# Stepwise Modification of an Antibody Fv Against a DUF559 Protein

The target was a DUF559 domain-containing protein from Betaproteobacteria.

Target sequence: MQRISPQSRNFSRQLRSKMTDAESHLWRRLRGRQIDGLKFRRQHPVGKFILDFACIEVKLAIEVHGGQHGELLTSDRTRTEWLEQQGWKILRFWNNEVLQNTGDVVEQIHRTITVSLNLNTPSP

Starting Fv, numbered sequentially along each chain: VH: QVQLVQSGAEVKKPGASVKVSCKASGYTFTDFMIHWVRQAPGQGLEYMGWINPNNGNANYAQKFQGRVTMTRDTSISTVYMEVRRLRSDDTAVYYCATEVDDEDVWGQGTLVTVSS VL: DIVMTQSPSSLSASVGDRVTITCRASQNILKYLHWYQHEPGKAPKLLIYAASSLYGGVTSRFSGSGSGTDFTLTISTLQPEDFATYYCLQDLYFPDTFGGGTKVDIK

The predicted pose of the binder on its target:
Amino acid sequence: MQRISPQSRNFSRQLRSKMTDAESHLWRRLRGRQIDGLKFRRQHPVGKFILDFACIEVKLAIEVHGGQHGELLTSDRTRTEWLEQQGWKILRFWNNEVLQNTGDVVEQIHRTITVSLNLNTPSP
Amino acid sequence: QVQLVQSGAEVKKPGASVKVSCKASGYTFTDFMIHWVRQAPGQGLEYMGWINPNNGNANYAQKFQGRVTMTRDTSISTVYMEVRRLRSDDTAVYYCATEVDDEDVWGQGTLVTVSS
Amino acid sequence: DIVMTQSPSSLSASVGDRVTITCRASQNILKYLHWYQHEPGKAPKLLIYAASSLYGGVTSRFSGSGSGTDFTLTISTLQPEDFATYYCLQDLYFPDTFGGGTKVDIK
């Protein structure tokens, strides 16, 4: 039994999705290939889920959540497990982290990408 | 083509207010933040803050907190920047700017002159 | 606020010269350093973003380097149209902050 309605959630996100302040703030740092020349996409579908931001080349998903205590932790775990089975790495940040500690958020994203690039790039 | 067009030059007395408009076209207005920057005569560029046109929320550099208000009207794809209690050192060219789909776009600038 | 210390504040150079402008951040800003060209009466024009990436349509005479706190803009072969004031900008930490500017006068 699915606890999330994938078709309903997908269409709802696609039809109503406008970026929050935090998402807009973070997108300014991800766009334009600003991190190691990698392309990030907004609202990227993977299976039944829509990722807030995604870098397909290194399979990195970035999710920005309202509040410090997400309301459906079990739902988040199920989503994470499925995406990880598909080879995705997921970073999650709270809205206030993005708005108040942008540099730390971006630095963590940059470090995660650096590790992924080293693992995915063979030695000469 | 992404474009920001600002309202015309203004002359104000100290203590008055000024409201500069910035009309966006060529993109989805509510998807991208708009920033405000000014340059006083003989000075460098100075960042003022941003507005999110989707929800009307704004954030101001501390120097401008309490005197500057940014608003928007989504029906005409326009943001406004108001400076209250003007002083002579608020004389500057005021710019709006945005970053859309890898484009860096600026308005043409609005000269605000505050003279006693 | 992040302080951006830009030097020199002005310089004079001849057409064909190699020009170097530096910018130092008061704390680590990774590569979130952008270079703008500003001519009187015009809006600022983005040249280099993310420390070293050339903005679309900008001549390759401009290049940028650096990361962390120390950054450099280089004009490889100065041309008459490069007479302008140049600004660095950091946008990793709110508020965005500009350097003090470098005025380039051509002899």

All structures were computed, and the effect of each swap on binding was likewise predicted rather than measured.

## 1. Heavy-chain N54H

The heavy-chain swap N54H, in CDR-H2, left predicted binding unchanged. Histidine lay against target Lys18 as asparagine had, suggesting that this contact could accommodate either polar side chain. Elsewhere, backbone hydrogen bonds formed from heavy-chain Asp101 to target Arg31 and from light-chain Leu92 to target Arg29, while heavy-chain Asp102 lost its salt bridge to Arg31. The starting design remained the parent sequence.

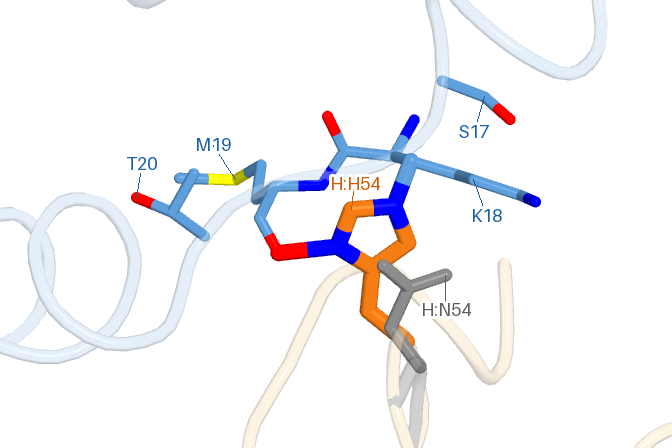
Heavy-chain N54H beside target Lys18 and Met19, with the old side chain in gray, the new one in orange and target residues in blue. Each close-up shows one of several predicted models, with close polar atoms joined by dashes; only those that persist from model to model count as bonds in the text.

## 2. Light-chain H34M and L92F

Combining light-chain H34M in CDR-L1 with L92F in CDR-L3 sharply reduced predicted binding. His34 had only grazed target Gln34, whereas Leu92 had rested on target Gly103 and Val106. The variant could not be placed reliably on the target, so its contacts were unknown. Phenylalanine may have been too bulky for that helical surface, or methionine may have disturbed the loop arrangement, but the two effects could not be separated. Neither swap was kept.

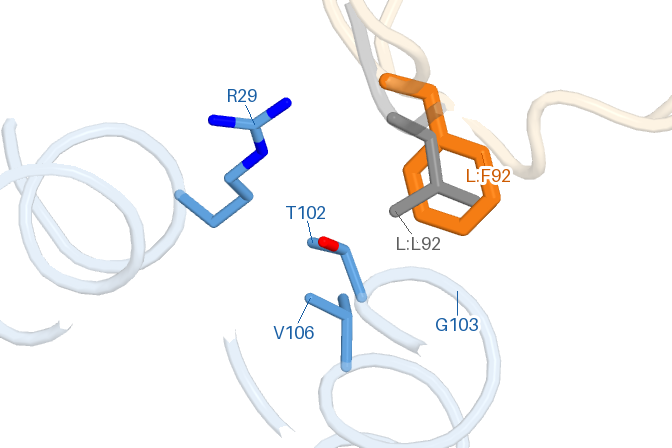
Light-chain L92F with target Arg29, Thr102, Gly103 and Val106.

## 3. Light-chain D91T

Predicted affinity rose with light-chain D91T in CDR-L3. Asp91 had packed against target Arg28, formed a salt bridge with it and hydrogen-bonded through its backbone to target Arg29. Threonine gave up the salt bridge but preserved the other interactions, and heavy-chain Glu99 came to rest against target Arg31. Because Glu99 and light-chain Asp96 already paired with Arg28, a neutral residue may have relieved crowding among like charges. Thr91 entered the parent sequence.

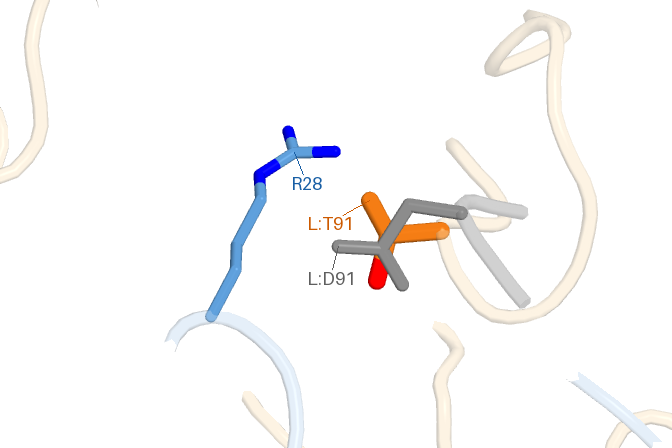
Light-chain D91T beside target Arg28.

## 4. Heavy-chain N55T

Heavy-chain N55T, in CDR-H2, was predicted to boost binding. Threonine retained the hydrogen bond that asparagine had made to target Asp21 and also packed against that residue, plausibly because its branched side chain offers a methyl group beside the hydroxyl donor. In addition, heavy-chain Trp50 met target His25, and heavy-chain Asn54 hydrogen-bonded to the backbone of target Met19. The swap was carried forward.

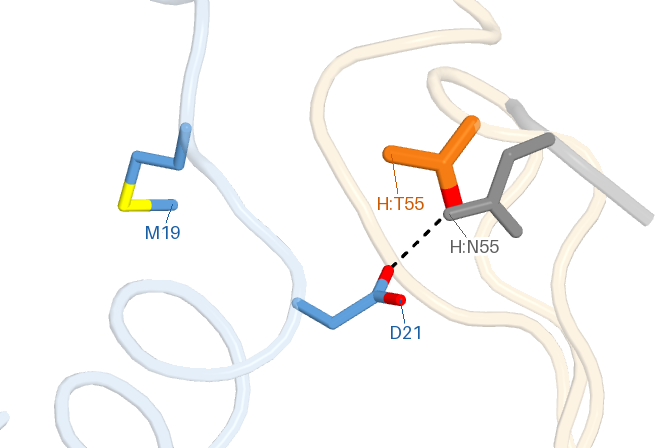
Heavy-chain N55T with target Met19 and Asp21.

## 5. Light-chain Y32N

With light-chain Y32N in CDR-L1, predicted affinity fell steeply. Tyr32 had hydrogen-bonded to the backbone of target Arg29 while lying against target Arg29, Gln34 and Val106. No dependable model of the variant complex emerged, but asparagine probably lacked the reach and broad surface needed to span these residues. The parent sequence kept its tyrosine.

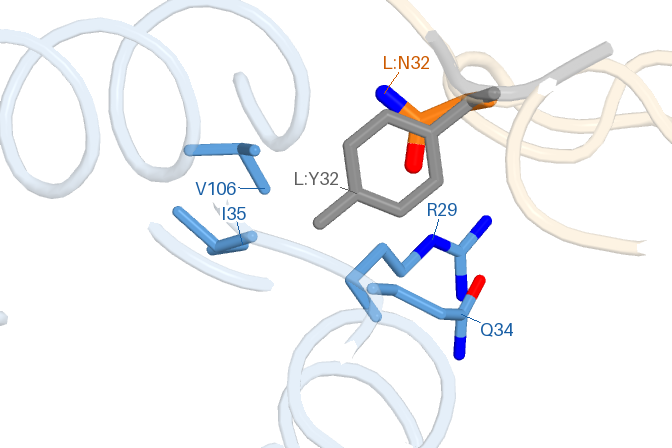
Light-chain Y32N with target Arg29, Gln34, Ile35 and Val106.

## 6. Heavy-chain F32D and light-chain Y93E

Together, heavy-chain F32D in CDR-H1 and light-chain Y93E in CDR-L3 improved predicted binding. Phe32 had made no lasting contact with the target, whereas aspartate formed a salt bridge with target Arg42. Tyr93 had packed on target Gly103 and hydrogen-bonded to target Glu107; glutamate exchanged these interactions for a hydrogen bond to the Gly103 backbone.

Elsewhere in the heavy chain, the Asp31 backbone bonded to target Arg42, Asn54 and Glu99 packed against target Lys18 and Arg28 respectively, and Trp50 lost touch with target His25. Both carboxylates had thus found suitable partners, although neither swap could be credited alone. Both joined the parent sequence.

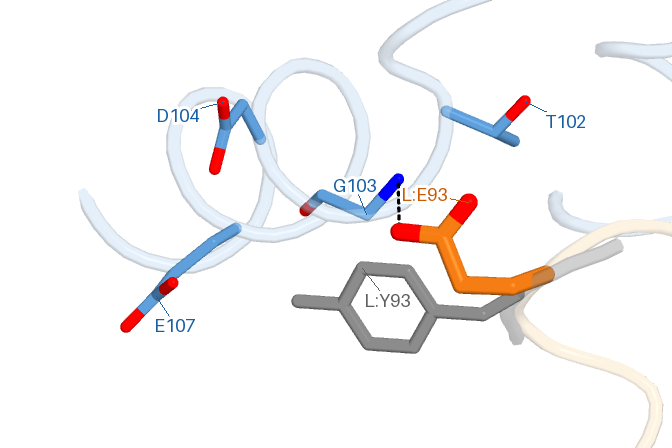
Light-chain Y93E with target Thr102, Gly103, Asp104 and Glu107.

## 7. Light-chain L92N

The predicted effect of light-chain L92N, in CDR-L3, was strongly negative. Leucine had covered target Gly103 and Val106, with its backbone hydrogen-bonded to target Arg29. Asparagine merely brushed target Arg29, Thr102 and Gly103. Since the two side chains are similar in size, the loss probably reflected the poor match of a polar amide to a nonpolar patch. Leu92 was retained.

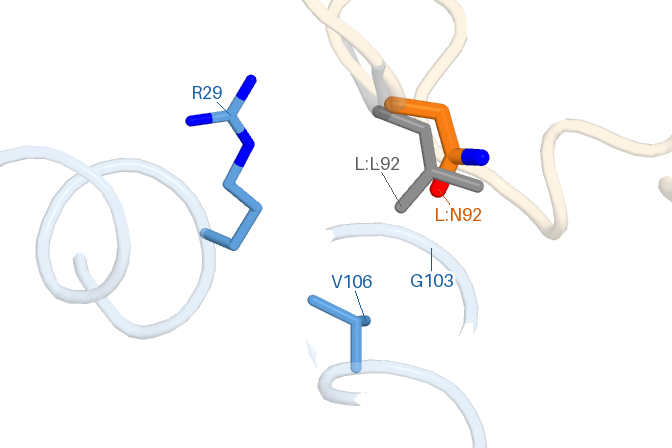
Light-chain L92N with target Arg29, Gly103 and Val106.

## 8. Light-chain N28T

Light-chain N28T, in CDR-L1, ranked level with the parent sequence. Asparagine had made only glancing contact with target Glu107, and threonine had no consistent target partner. The position appeared too peripheral for this exchange to matter, and the swap was dropped.

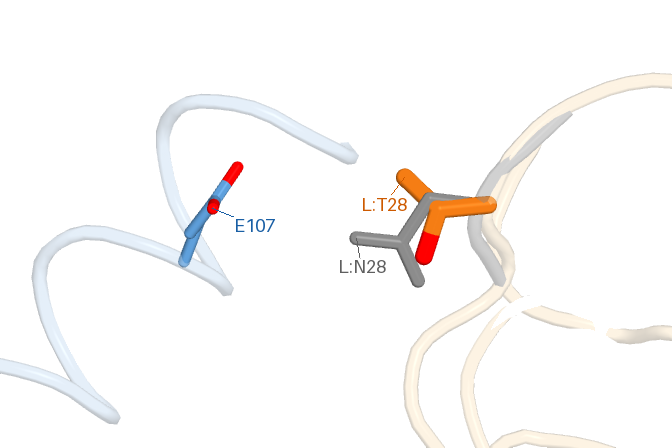
Light-chain N28T near target Glu107.

## 9. Light-chain L30I

Predicted affinity held steady after light-chain L30I in CDR-L1. Leucine had lightly touched target Val106, Glu107 and His110, and isoleucine packed more closely against the same residues. The contacts did not explain why this brought no benefit. Leucine stayed in the parent sequence.

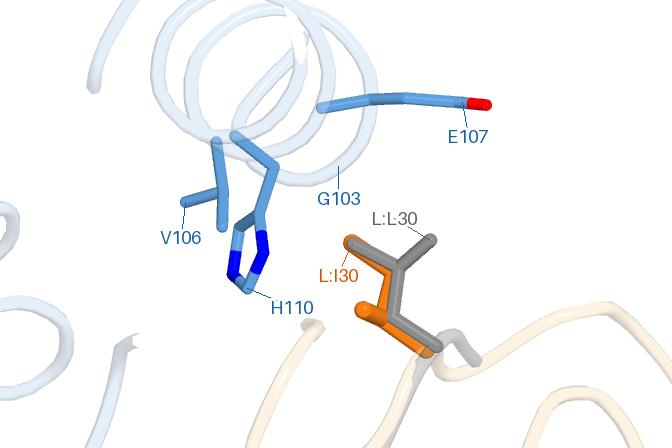
Light-chain L30I with target Val106, Glu107 and His110.

## 10. Heavy-chain E103N

The heavy-chain CDR-H3 swap E103N had a neutral predicted effect. Both glutamate and asparagine only skimmed target Arg31. Glu103 had formed no salt bridge with that arginine, which may explain why its charge was dispensable. The swap was not adopted.

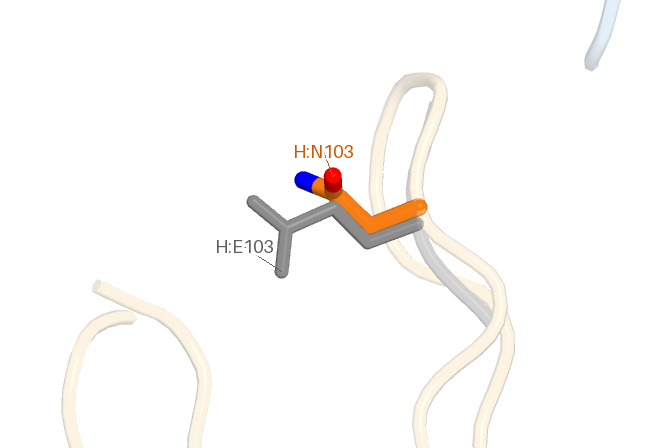
Heavy-chain E103N, with no target residue near enough to be drawn.

## 11. Heavy-chain N52S and light-chain Y32W

Heavy-chain N52S in CDR-H2, paired with light-chain Y32W in CDR-L1, was predicted to diminish binding. The shorter serine lost the hydrogen bond from Asn52 to target Asp21, and heavy-chain Trp50 also ceased to pack against Asp21. Tryptophan, by contrast, reproduced the contacts of Tyr32, including the bond to the target Arg29 backbone, and extended to target Ile35. This pattern pointed to loosening around Asp21, although a penalty from the larger ring could not be excluded. Both swaps were discarded.

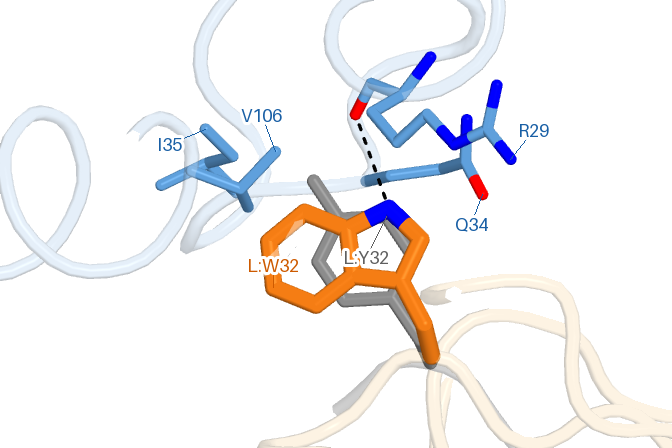
Light-chain Y32W with target Arg29, Gln34, Ile35 and Val106.

## 12. Heavy-chain D31W

Predicted binding was unchanged by heavy-chain D31W in CDR-H1. The hydrogen bond to target Arg42 survived, as it came from the backbone of residue 31. Tryptophan also lay against target Arg16 and Ser17 and bonded to the Arg16 backbone, while heavy-chain Asn52 gained a bond to the target Met19 backbone. These additions at the margin of the site apparently offered no net advantage, and Asp31 was kept.

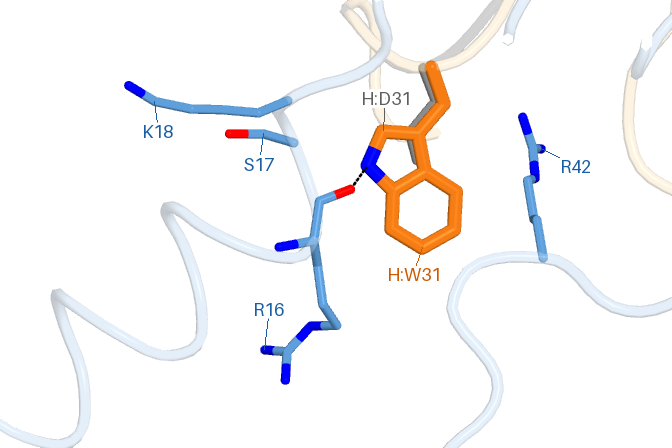
Heavy-chain D31W with target Arg16, Ser17, Lys18 and Arg42.

## 13. Heavy-chain N57G

Heavy-chain N57G, in CDR-H2, neither raised nor lowered predicted affinity. Asn57 had both packed against and hydrogen-bonded to target Asp21, which glycine scarcely reached. Heavy-chain Asn52 and Thr55 may have sufficed to satisfy that carboxylate. The parent sequence was left as it stood.

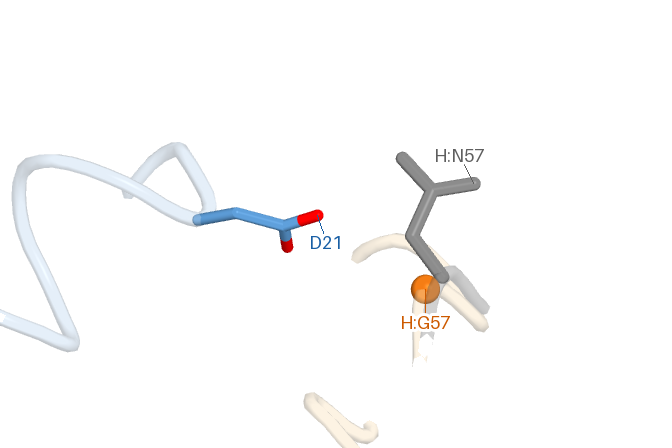
Heavy-chain N57G beside target Asp21.

## 14. Light-chain Y49S

The light-chain framework swap Y49S ranked about the same as the parent sequence. Tyr49 had hydrogen-bonded to the backbone of target Gly32 in the starting design, but by this step it only grazed that residue. Serine made no persistent target contact, so little seemed to have been lost with the ring. The swap was not retained.

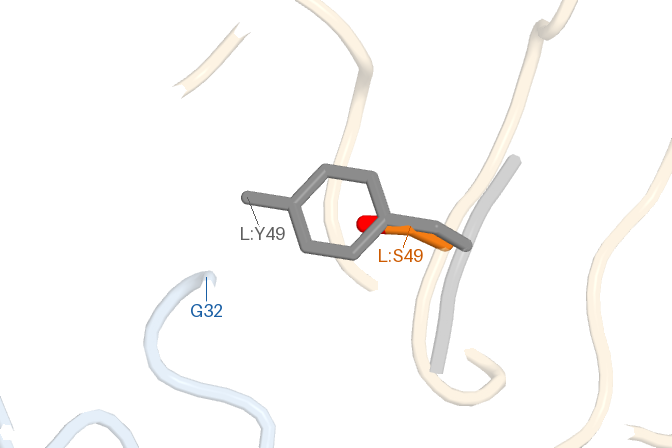
Light-chain Y49S near target Gly32.

## The final design and the preferences of the target

The best design emerged from step 6 and carried heavy-chain F32D and N55T with light-chain D91T and Y93E. Its interface was modelled with confidence, and its predicted binding was greatly improved over the starting design.

Final Fv: VH: QVQLVQSGAEVKKPGASVKVSCKASGYTFTDDMIHWVRQAPGQGLEYMGWINPNTGNANYAQKFQGRVTMTRDTSISTVYMEVRRLRSDDTAVYYCATEVDDEDVWGQGTLVTVSS VL: DIVMTQSPSSLSASVGDRVTITCRASQNILKYLHWYQHEPGKAPKLLIYAASSLYGGVTSRFSGSGSGTDFTLTISTLQPEDFATYYCLQTLEFPDTFGGGTKVDIK

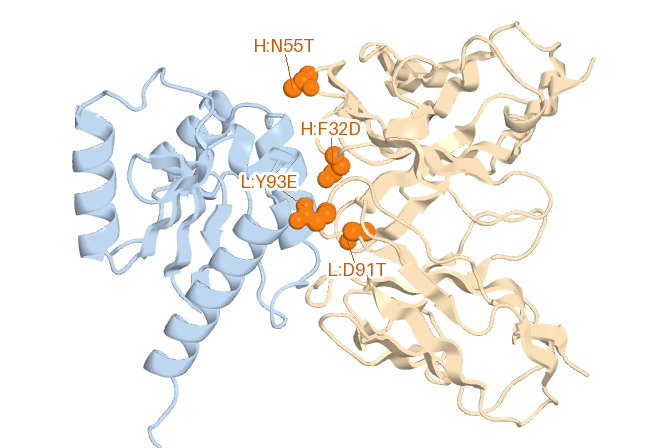
The final complex, with the target in pale blue, the binder in pale orange and the side chains that differ from the start as orange spheres.

The predictions favored a large aromatic residue at light-chain position 32, spanning target Arg29, Gln34 and Val106, and leucine at light-chain position 92, covering target Gly103 and Val106. Asparagine at either position was heavily penalized. Larger rings appeared only in unfavorable pairs of swaps, leaving tyrosine and leucine the best-supported choices.

Acidic residues were favored selectively. Target Arg28 paired with heavy-chain Glu99 and light-chain Asp96, but neutral threonine was preferred to a further aspartate at light-chain position 91. Heavy-chain Asp32, facing target Arg42, and light-chain Glu93, facing the target Gly103 backbone, were supported as a pair.

Around target Asp21, the models favored hydrogen-bond donors that fitted closely: heavy-chain Thr55 and probably Asn52, with heavy-chain Met33 and Trp50 providing packing. Heavy-chain positions 31, 54, 57 and 103 and light-chain positions 28, 30 and 49 tolerated the swaps tried, and added contact there brought no predicted gain. Overall, the predictions favored preserving the nonpolar light-chain contacts and giving each carboxylate a partner without crowding acids around Arg28.